A tryptophan sits among the leucines, phenylalanines and arginines along one helix of the target, a DUF7079 domain-containing protein from Pseudomonas. Against this greasy, positively charged surface lies a three-helix minibinder of 66 residues.

Target sequence: MDKSPPSSTAPAKRSWASATEKERSDVYWSLSDAFVDNEVNYEFIARQTEDYDQQEIKRILYEEVAPVCHTNLETVIPMIWSAFNLEQLKADIAETLKARERSRFRRQLDKLLIRWLEFRYKYIWKEISRHYRK

Starting binder: VSAEEEREVEEFVESLYDKFDEMRRRGLSPEALAFISYILDIADQLSDEEFARYLLTLARARRRAR

In silico complex, binder last:
């Protein structure tokens, strides 16, 4: 068996499953910036998330972040125009995930919402993903 | 789908959360689950644009039935 370490130049994606709480929080916060009522720096969001598999970041965007953030873009007077509060964001995501674990009905209803958010906010992923390095 | 139509669909989807809570309190959770499951079964066969239009149709049909 070859015991040599892998090449240091090999493209390696960081695993979301093994990410630390801080690493997960940084990703959540970066993605939440897409939902502030102000100019969004999609390139910066891409830089903060590029170490992960793109399909996993897309899943997190629409399944975990958008459900708790999207109403800021849909109210007549958005309350979040510079940055979401990180601790509140984390708490809201955790509550949502727990609700899905506890209820088959909540999981199914959330699937409908998520599919709608993927359609309505398709431009967000389009803008983030165009900045990922090839 | 226009911006106004998107708002109509969003209001419909959000109203399902309120309707589900009411049905659960009234002991009608199997009916609520069947309804959402039916919508999802249909949606699985639709493109994104067809899905948006389907939801808009449901939103408008619900208003006419009131």
């Amino acid at each position: 068996m070859d015991k040599s370490p892998p090449s240091s130049t090999a493209p390696a994606k960081r695993s979301w499953a093994s990410a630390t709480e801080k690493e997960r929080s940084d990703v959540y916060w970066s993605l939440s910036d897409a939902f502030v009522d102000n100019e969004v720096n999609y390139e910066f969001i891409a830089r903060q998330t590029e170490d992960y598999d793109q399909q996993e970041i897309k899943r997190i965007l629409y399944e975990e972040v958008a459900p708790v953030c999207h109403t800021n873009l849909e109210t007549v007077i958005p309350m979040i125009w510079s940055a979401f509060n990180l601790e509140q964001l984390k708490a809201d995501i955790a509550e949502t995930l727990k609700a899905r674990e506890r209820s088959r009905f909540r999981r199914q209803l959330d699937k409908l919402l998520i599919r709608w958010l993927e359609f309505r906010y398709k431009y967000i992923w389009k803008e983030i993903s165009r900045h990922y390095r090839k | 789908v226009s911006a106004e139509e998107e708002r109509e669909v969003e209001e419909f989807v959000e109203s399902l959360y309120d309707k589900f809570d009411e049905m659960r309190r009234r002991g009608l959770s199997p009916e609520a689950l069947a309804f959402i499951s039916y919508i999802l079964d249909i949606a699985d066969q639709l493109s994104d644009e067809e899905f948006a239009r389907y939801l808009l149709t449901l939103a408008r049909a619900r208003r006419r039935a009131r």

All structures and binding outcomes here are computed by a model, not measured. Each round alters the baseline, the best design so far. Residues mentioned with numbers of 70 or above are the target's, and the rest are the binder's.

## Round 1

Problem: The binder's Asp21 (helix 1) and Ser37 (helix 2) make no lasting contact with the target. With D21E/S37D, does the binder bind better or worse than the baseline?

Solution: Far better, the model predicts, and this becomes the baseline. Asp37 forms a salt bridge with the target's Arg104 and a hydrogen bond with Gln108, while Phe20, Leu28 and Leu55 gain packing. Glu21 stays unengaged, so Asp37 is the likelier contributor, though neither change is tested alone.

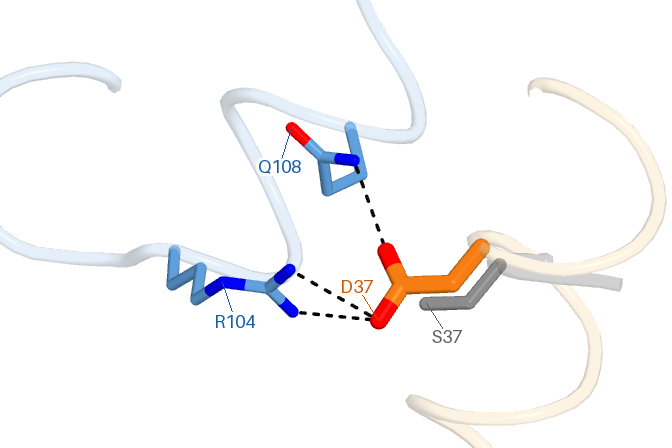
S37D near Arg104 and Gln108, with the old side chain gray, the new one orange and target residues blue. These views use one predicted model apiece and draw its polar contacts as dashes; the discussion ignores those that don't recur across predictions.

## Round 2

Problem: In helix 2, Leu33 rests on Phe105, and Asp37 engages Arg104 and Gln108. Can L33I/D37L out-bind the baseline?

Solution: No, it is predicted to fall far short. Ile33 keeps Phe105 and Leu37 touches Gln108, but the salt bridge and hydrogen bond vanish, plausibly explaining much of the loss.

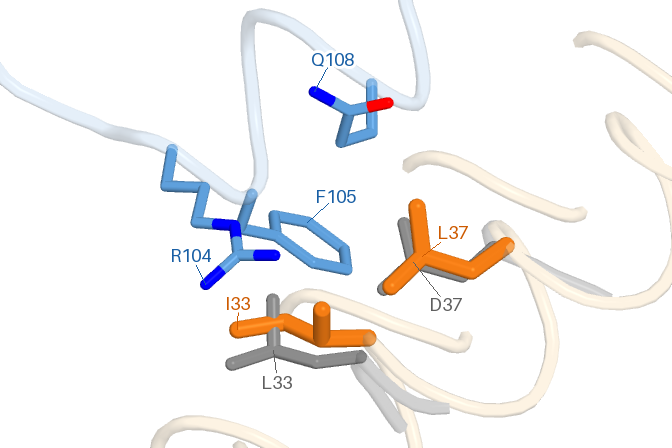
L33I/D37L beside Arg104, Phe105 and Gln108.

## Round 3

Problem: Val9 in helix 1 touches Trp116, and the loop residue Leu28 touches Phe105. Could V9Y/L28I tighten the hold?

Solution: No, the computed hold is much looser, with no reliable placement of the binder. Tyrosine may crowd Trp116, although Ile28 could share the blame.

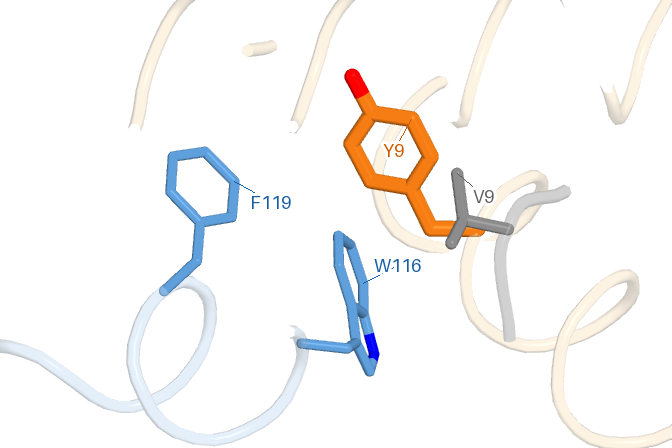
V9Y beside Trp116 and Phe119.

## Round 4

Problem: Val1, at the binder's tip, leans on Phe119. Does the V1M variant bind better or worse than the baseline?

Solution: Better in the prediction, and Met1 joins the baseline. It touches both Trp116 and Phe119, probably because its longer, flexible chain can span the two rings. Nearby packing shifts: Ala52 gains Trp116, while Phe51 leaves Leu112 and Trp116.

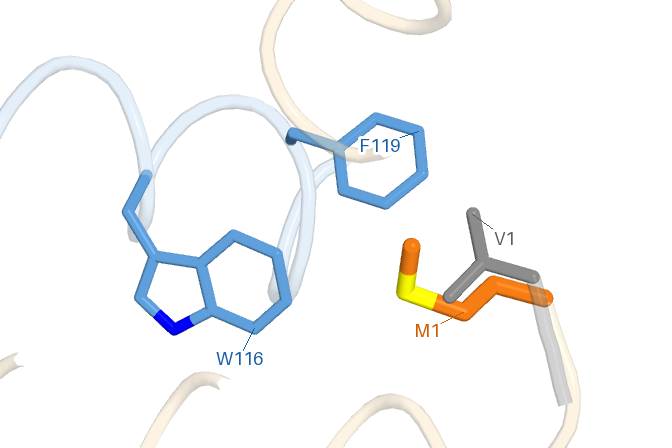
V1M beside Trp116 and Phe119.

## Round 5

Problem: Ala52 in helix 3 lies against Trp116 and Phe119. Can A52L out-bind the baseline?

Solution: No, predicted binding is far weaker, and the arrangement of the complex becomes uncertain. The space that takes a methyl group may be too small for leucine.

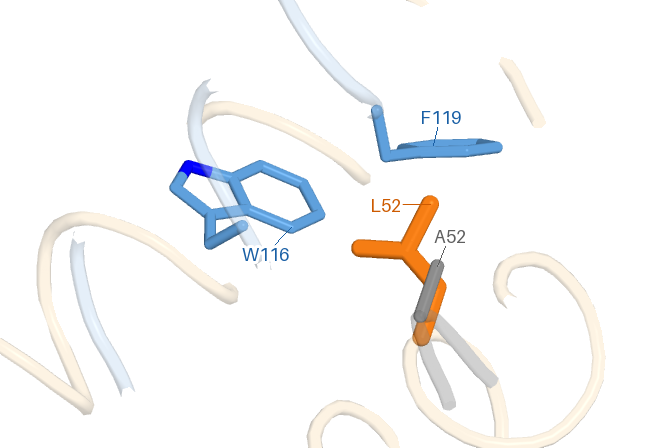
A52L laid onto the earlier design's pose, beside Trp116 and Phe119.

## Round 6

Problem: Phe20 in helix 1 contacts Phe105, Arg106 and Leu109, while Leu40 in helix 2 contacts Gln108, Lys111 and Leu112. Could F20I/L40Y give a tighter hold?

Solution: No, the modelled hold is far looser. No dependable pose emerges, so a poorer fit at either position is only a guess.

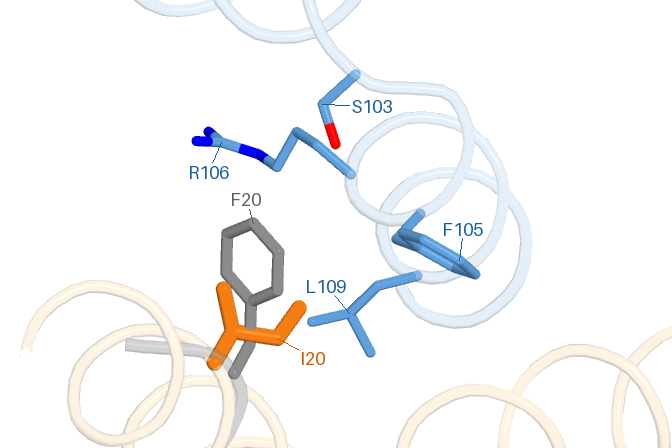
F20I among Ser103, Phe105, Arg106 and Leu109.

## Round 7

Problem: Tyr17 in helix 1 lies against Arg106, Leu109 and Leu113, and hydrogen-bonds to Asp110 and the backbone of Leu109. Does Y17H leave the binder gripping the target better or worse than the baseline?

Solution: Far worse, by prediction. His17 retains only the packing against Leu109. Its shorter side chain probably cannot reach the partners of tyrosine's hydroxyl.

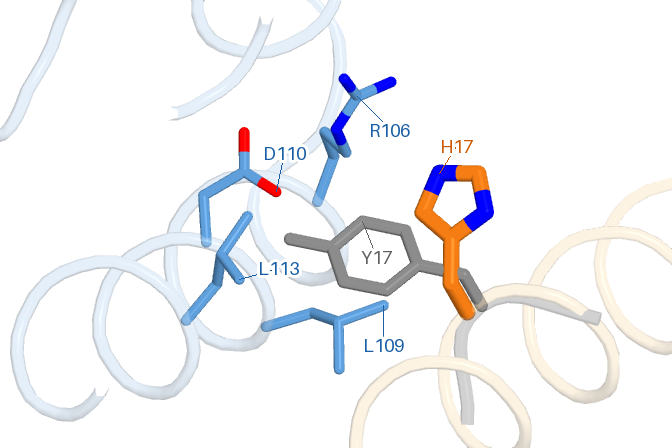
Y17H among Arg106, Leu109, Asp110 and Leu113.

## Round 8

Problem: Glu10 in helix 1 pairs with Arg120 and touches Trp116, but also sits against the like-charged Glu74. Can E10Y beat the baseline?

Solution: No, it falls short in the model. Tyr10 rests on His70 and Glu74. Relieving the repulsion apparently does not repay the lost salt bridge and Trp116 contact.

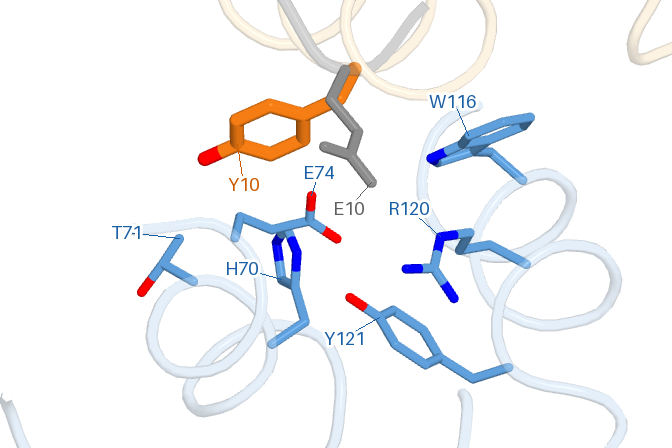
E10Y with nearby residues including His70, Glu74, Trp116 and Arg120.

## Round 9

Problem: Leu46, in the loop before helix 3, hydrogen-bonds to Arg115 through its backbone. Could L46A strengthen the hold?

Solution: No, the predicted hold stays similar, and the baseline keeps Leu46. Ala46 makes the same bond, which suggests that the side chain matters little here.

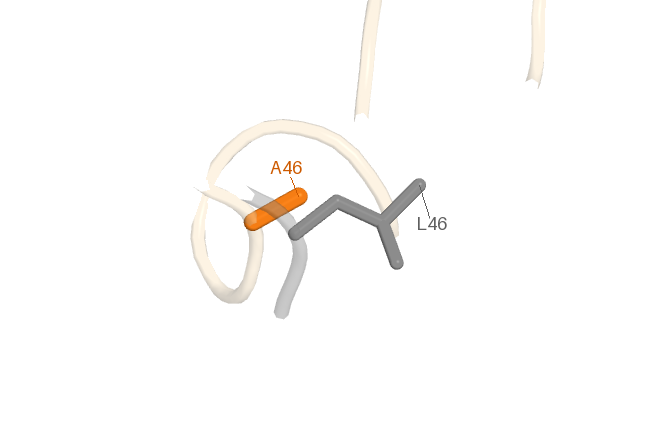
L46A, with no target residue close enough to draw.

## Round 10

Problem: Asp44 in helix 2 grazes Arg115, and Ala52 sits against Trp116 and Phe119. Is D44E/A52K better or worse than the baseline?

Solution: Far worse, as computed. The binder adopts a different pose, with Glu44 hydrogen-bonding to His70 and Lys52 against Phe105. A long, charged lysine may not fit alanine's place, though its effect is not isolated.

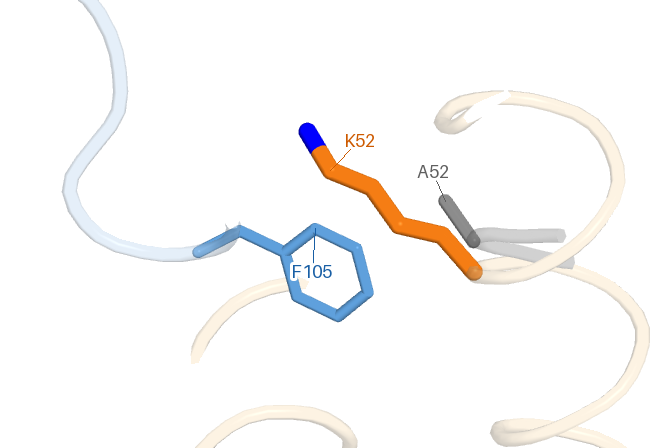
A52K near Phe105, with the old binder laid onto the new pose.

## Round 11

Problem: In helix 2, Asp37 engages Arg104 and Gln108, and the backbone of Ala43 bonds to Arg115. Can D37A/A43L out-bind the baseline?

Solution: No, it is expected to fall well short. Leu43 preserves the backbone bond, but Ala37 loses touch with the target and helix 2 packing thins. As in round 2, removing the aspartate is a likely cause.

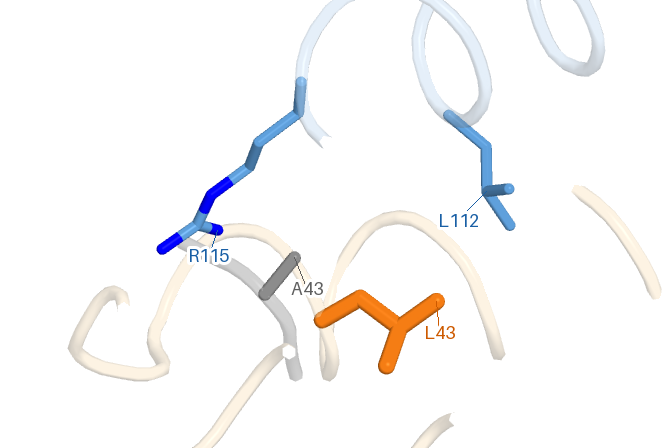
A43L beside Leu112 and Arg115.

## Round 12

Problem: In helix 1, Phe20 meets Phe105, Arg106 and Leu109, while Met23 brushes Phe105. Could F20V/M23T tighten the hold?

Solution: No, the predicted hold loosens greatly. Val20 misses Arg106, and Thr23 makes no lasting contact. The smaller pair probably covers this patch less fully.

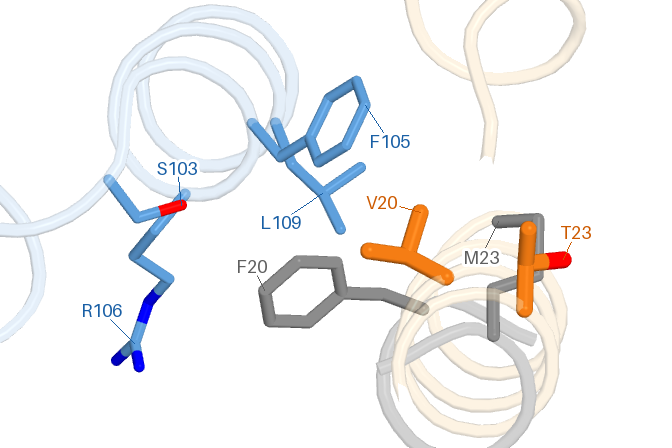
F20V/M23T near Ser103, Phe105, Arg106 and Leu109.

## Round 13

Problem: Tyr17 and Phe20 both lie against Arg106 and Leu109, and Tyr17 also bonds to Asp110. Does Y17K/F20I help or hurt binding?

Solution: It hurts predicted binding badly. Lys17 touches only Leu109, which Ile20 merely skims, and no salt bridge to Asp110 appears. These side chains seem poor substitutes for broad aromatic rings.

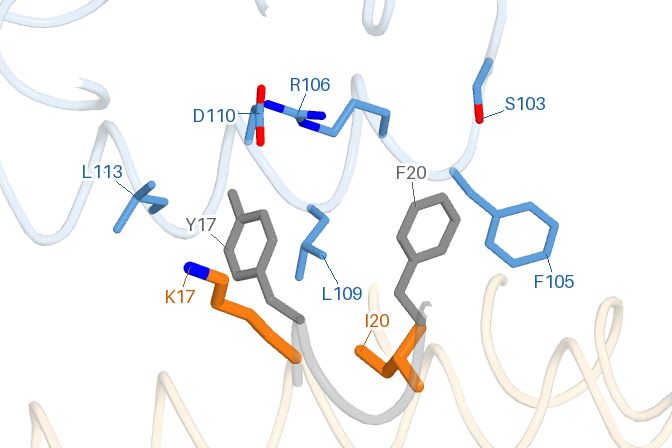
Y17K/F20I with nearby residues including Phe105, Arg106, Leu109 and Asp110.

## Round 14

Problem: Phe51 in helix 3 rests against Arg115. Can F51L out-bind the baseline?

Solution: No, the model puts it far behind. Leu51 still touches Arg115, but Ser47 loses its backbone bond to that arginine, and some helix 1 packing goes. The ring may position Arg115 or brace the binder's helices.

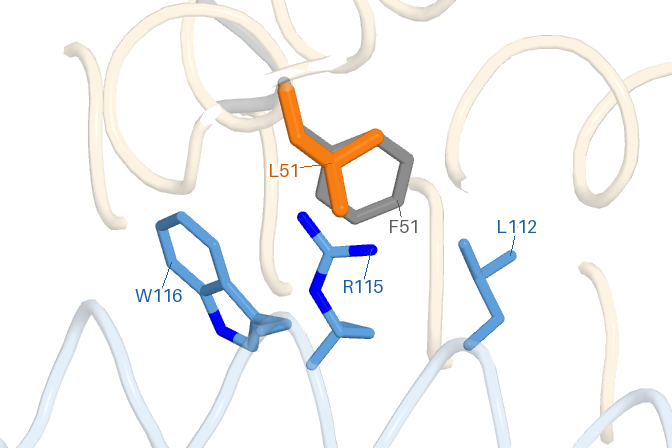
F51L beside Leu112, Arg115 and Trp116.

## Round 15

Problem: Val9 touches Trp116, and Leu40 spans Gln108, Lys111 and Leu112. Could V9A/L40A give a firmer hold?

Solution: No, a much looser one is predicted. Ala9 still meets Trp116, but Ala40 reaches only Gln108, and the Glu10 bridge to Arg120 disappears. Trimming both side chains probably leaves the interface underfilled.

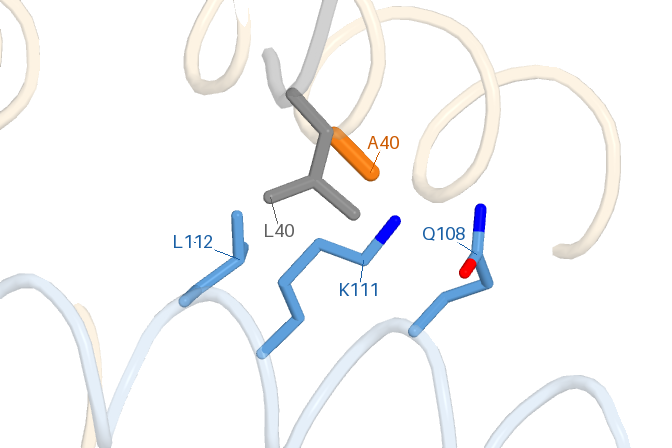
L40A beside Gln108, Lys111 and Leu112.

## Round 16

Problem: Tyr17 combines packing around Leu109 with hydrogen bonds to its backbone and to Asp110. With Y17L, does the binder hold the target better or worse?

Solution: Far worse in the model, which cannot place the binder with confidence. Leucine has neither ring nor hydroxyl, so greasiness alone appears insufficient.

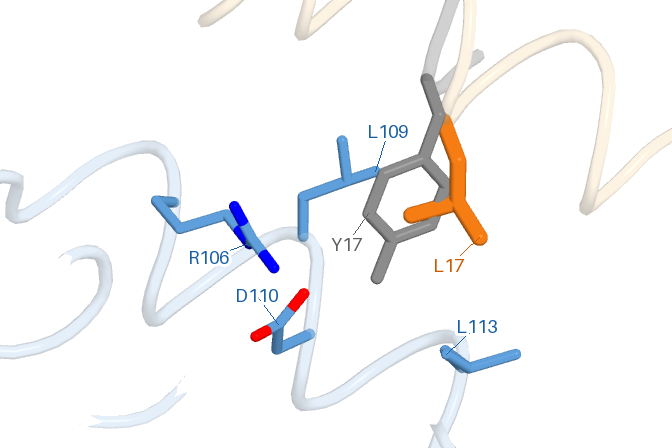
Y17L among Arg106, Leu109, Asp110 and Leu113.

## Round 17

Problem: Val9 lies on Trp116, and Leu40 on Gln108, Lys111 and Leu112. Can V9R/L40P outdo the baseline?

Solution: No, predicted binding drops sharply, and the pose is uncertain. Proline tends to break helices, and arginine brings bulk and charge to a nonpolar contact, so either could be responsible.

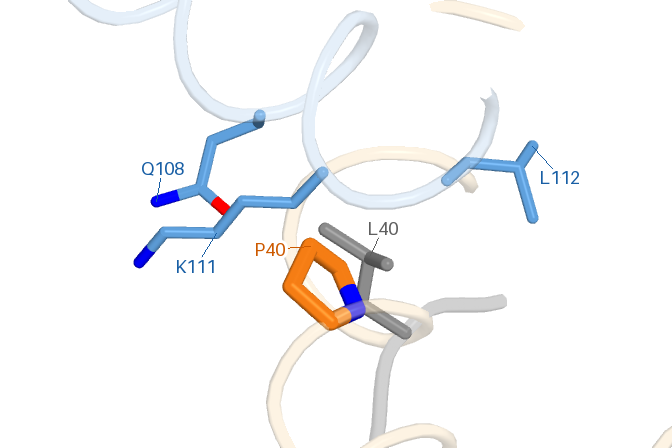
L40P beside Gln108, Lys111 and Leu112.

## Round 18

Problem: In helix 3, Asp48 pairs with Arg115 and Lys122 and touches Phe119, while Ala52 meets Trp116 and Phe119. Could D48R/A52Y tighten the hold?

Solution: No, the computed hold is far looser, without a trustworthy pose. Arg48 would presumably repel its positive neighbours, and Tyr52 may crowd the rings.

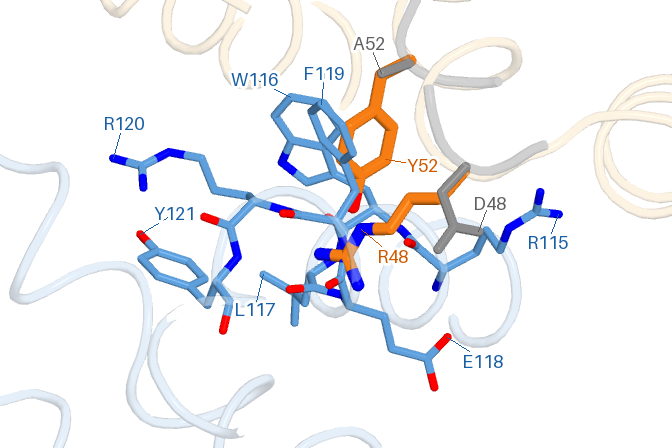
D48R/A52Y laid onto the earlier design's pose, near residues including Arg115, Trp116 and Phe119.

## Round 19

Problem: In helix 1, Val13 touches Leu112, and Lys19 has no regular target partner. Does the V13I/K19E variant bind better or worse than the baseline?

Solution: Better, the model predicts, and both changes are kept. Ile13 meets Trp116 in place of Leu112, while Glu19 remains unengaged. Isoleucine may fill the space better, and a negative charge may suit this positive site from a distance, but the two effects cannot be separated.

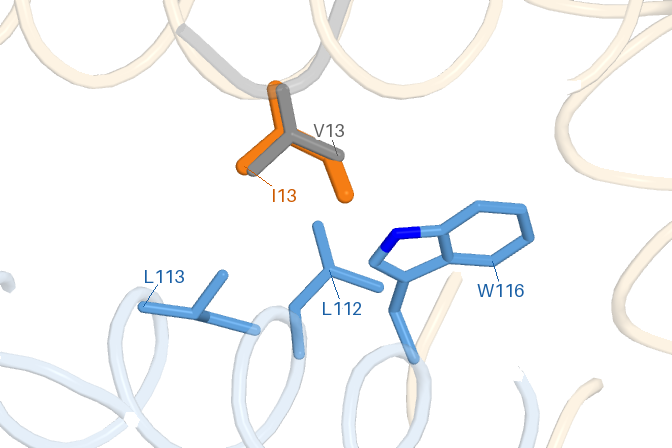
V13I beside Leu112, Leu113 and Trp116.

## What the target wants

The best design carries V1M/V13I/K19E/D21E/S37D and is predicted to bind far better than the start.

Final binder: MSAEEEREVEEFIESLYDEFEEMRRRGLSPEALAFIDYILDIADQLSDEEFARYLLTLARARRRAR

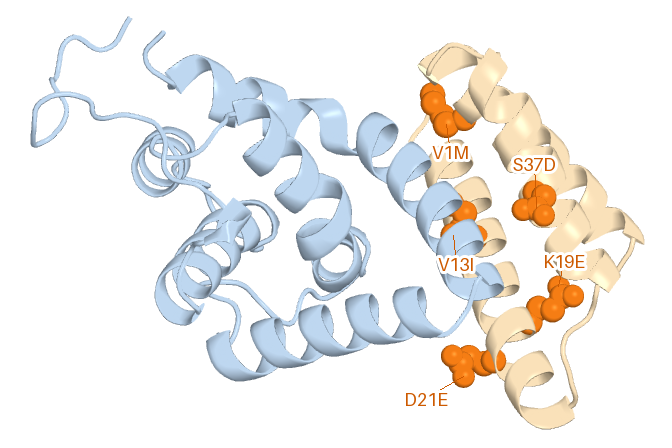
The final complex, with the target pale blue, the binder pale orange and side chains that differ from the start as orange spheres.

The predictions favor closely fitted nonpolar side chains around the target's Trp116 and Phe119: flexible Met1, modest Val9 and Ile13, and small Ala52. Along the rest of the helix they favor Tyr17, with both ring and hydroxyl, and aromatic Phe51 against Arg115. Phe20 and Leu40 also seem to carry the interface, although they are changed only alongside other residues.

Around this core, the predictions favor acidic side chains facing the target's positive ones: Asp37 with Arg104, Glu6 and Glu10 with Arg120, and Asp48 with Arg115 and Lys122. Binder positions 43 and 46 hold Arg115 through their backbones. The modelled outcomes argue against enlarging Ala52, replacing the aromatic residues at 17, 20 and 51 with smaller or nonaromatic ones, and giving up salt bridges for extra packing.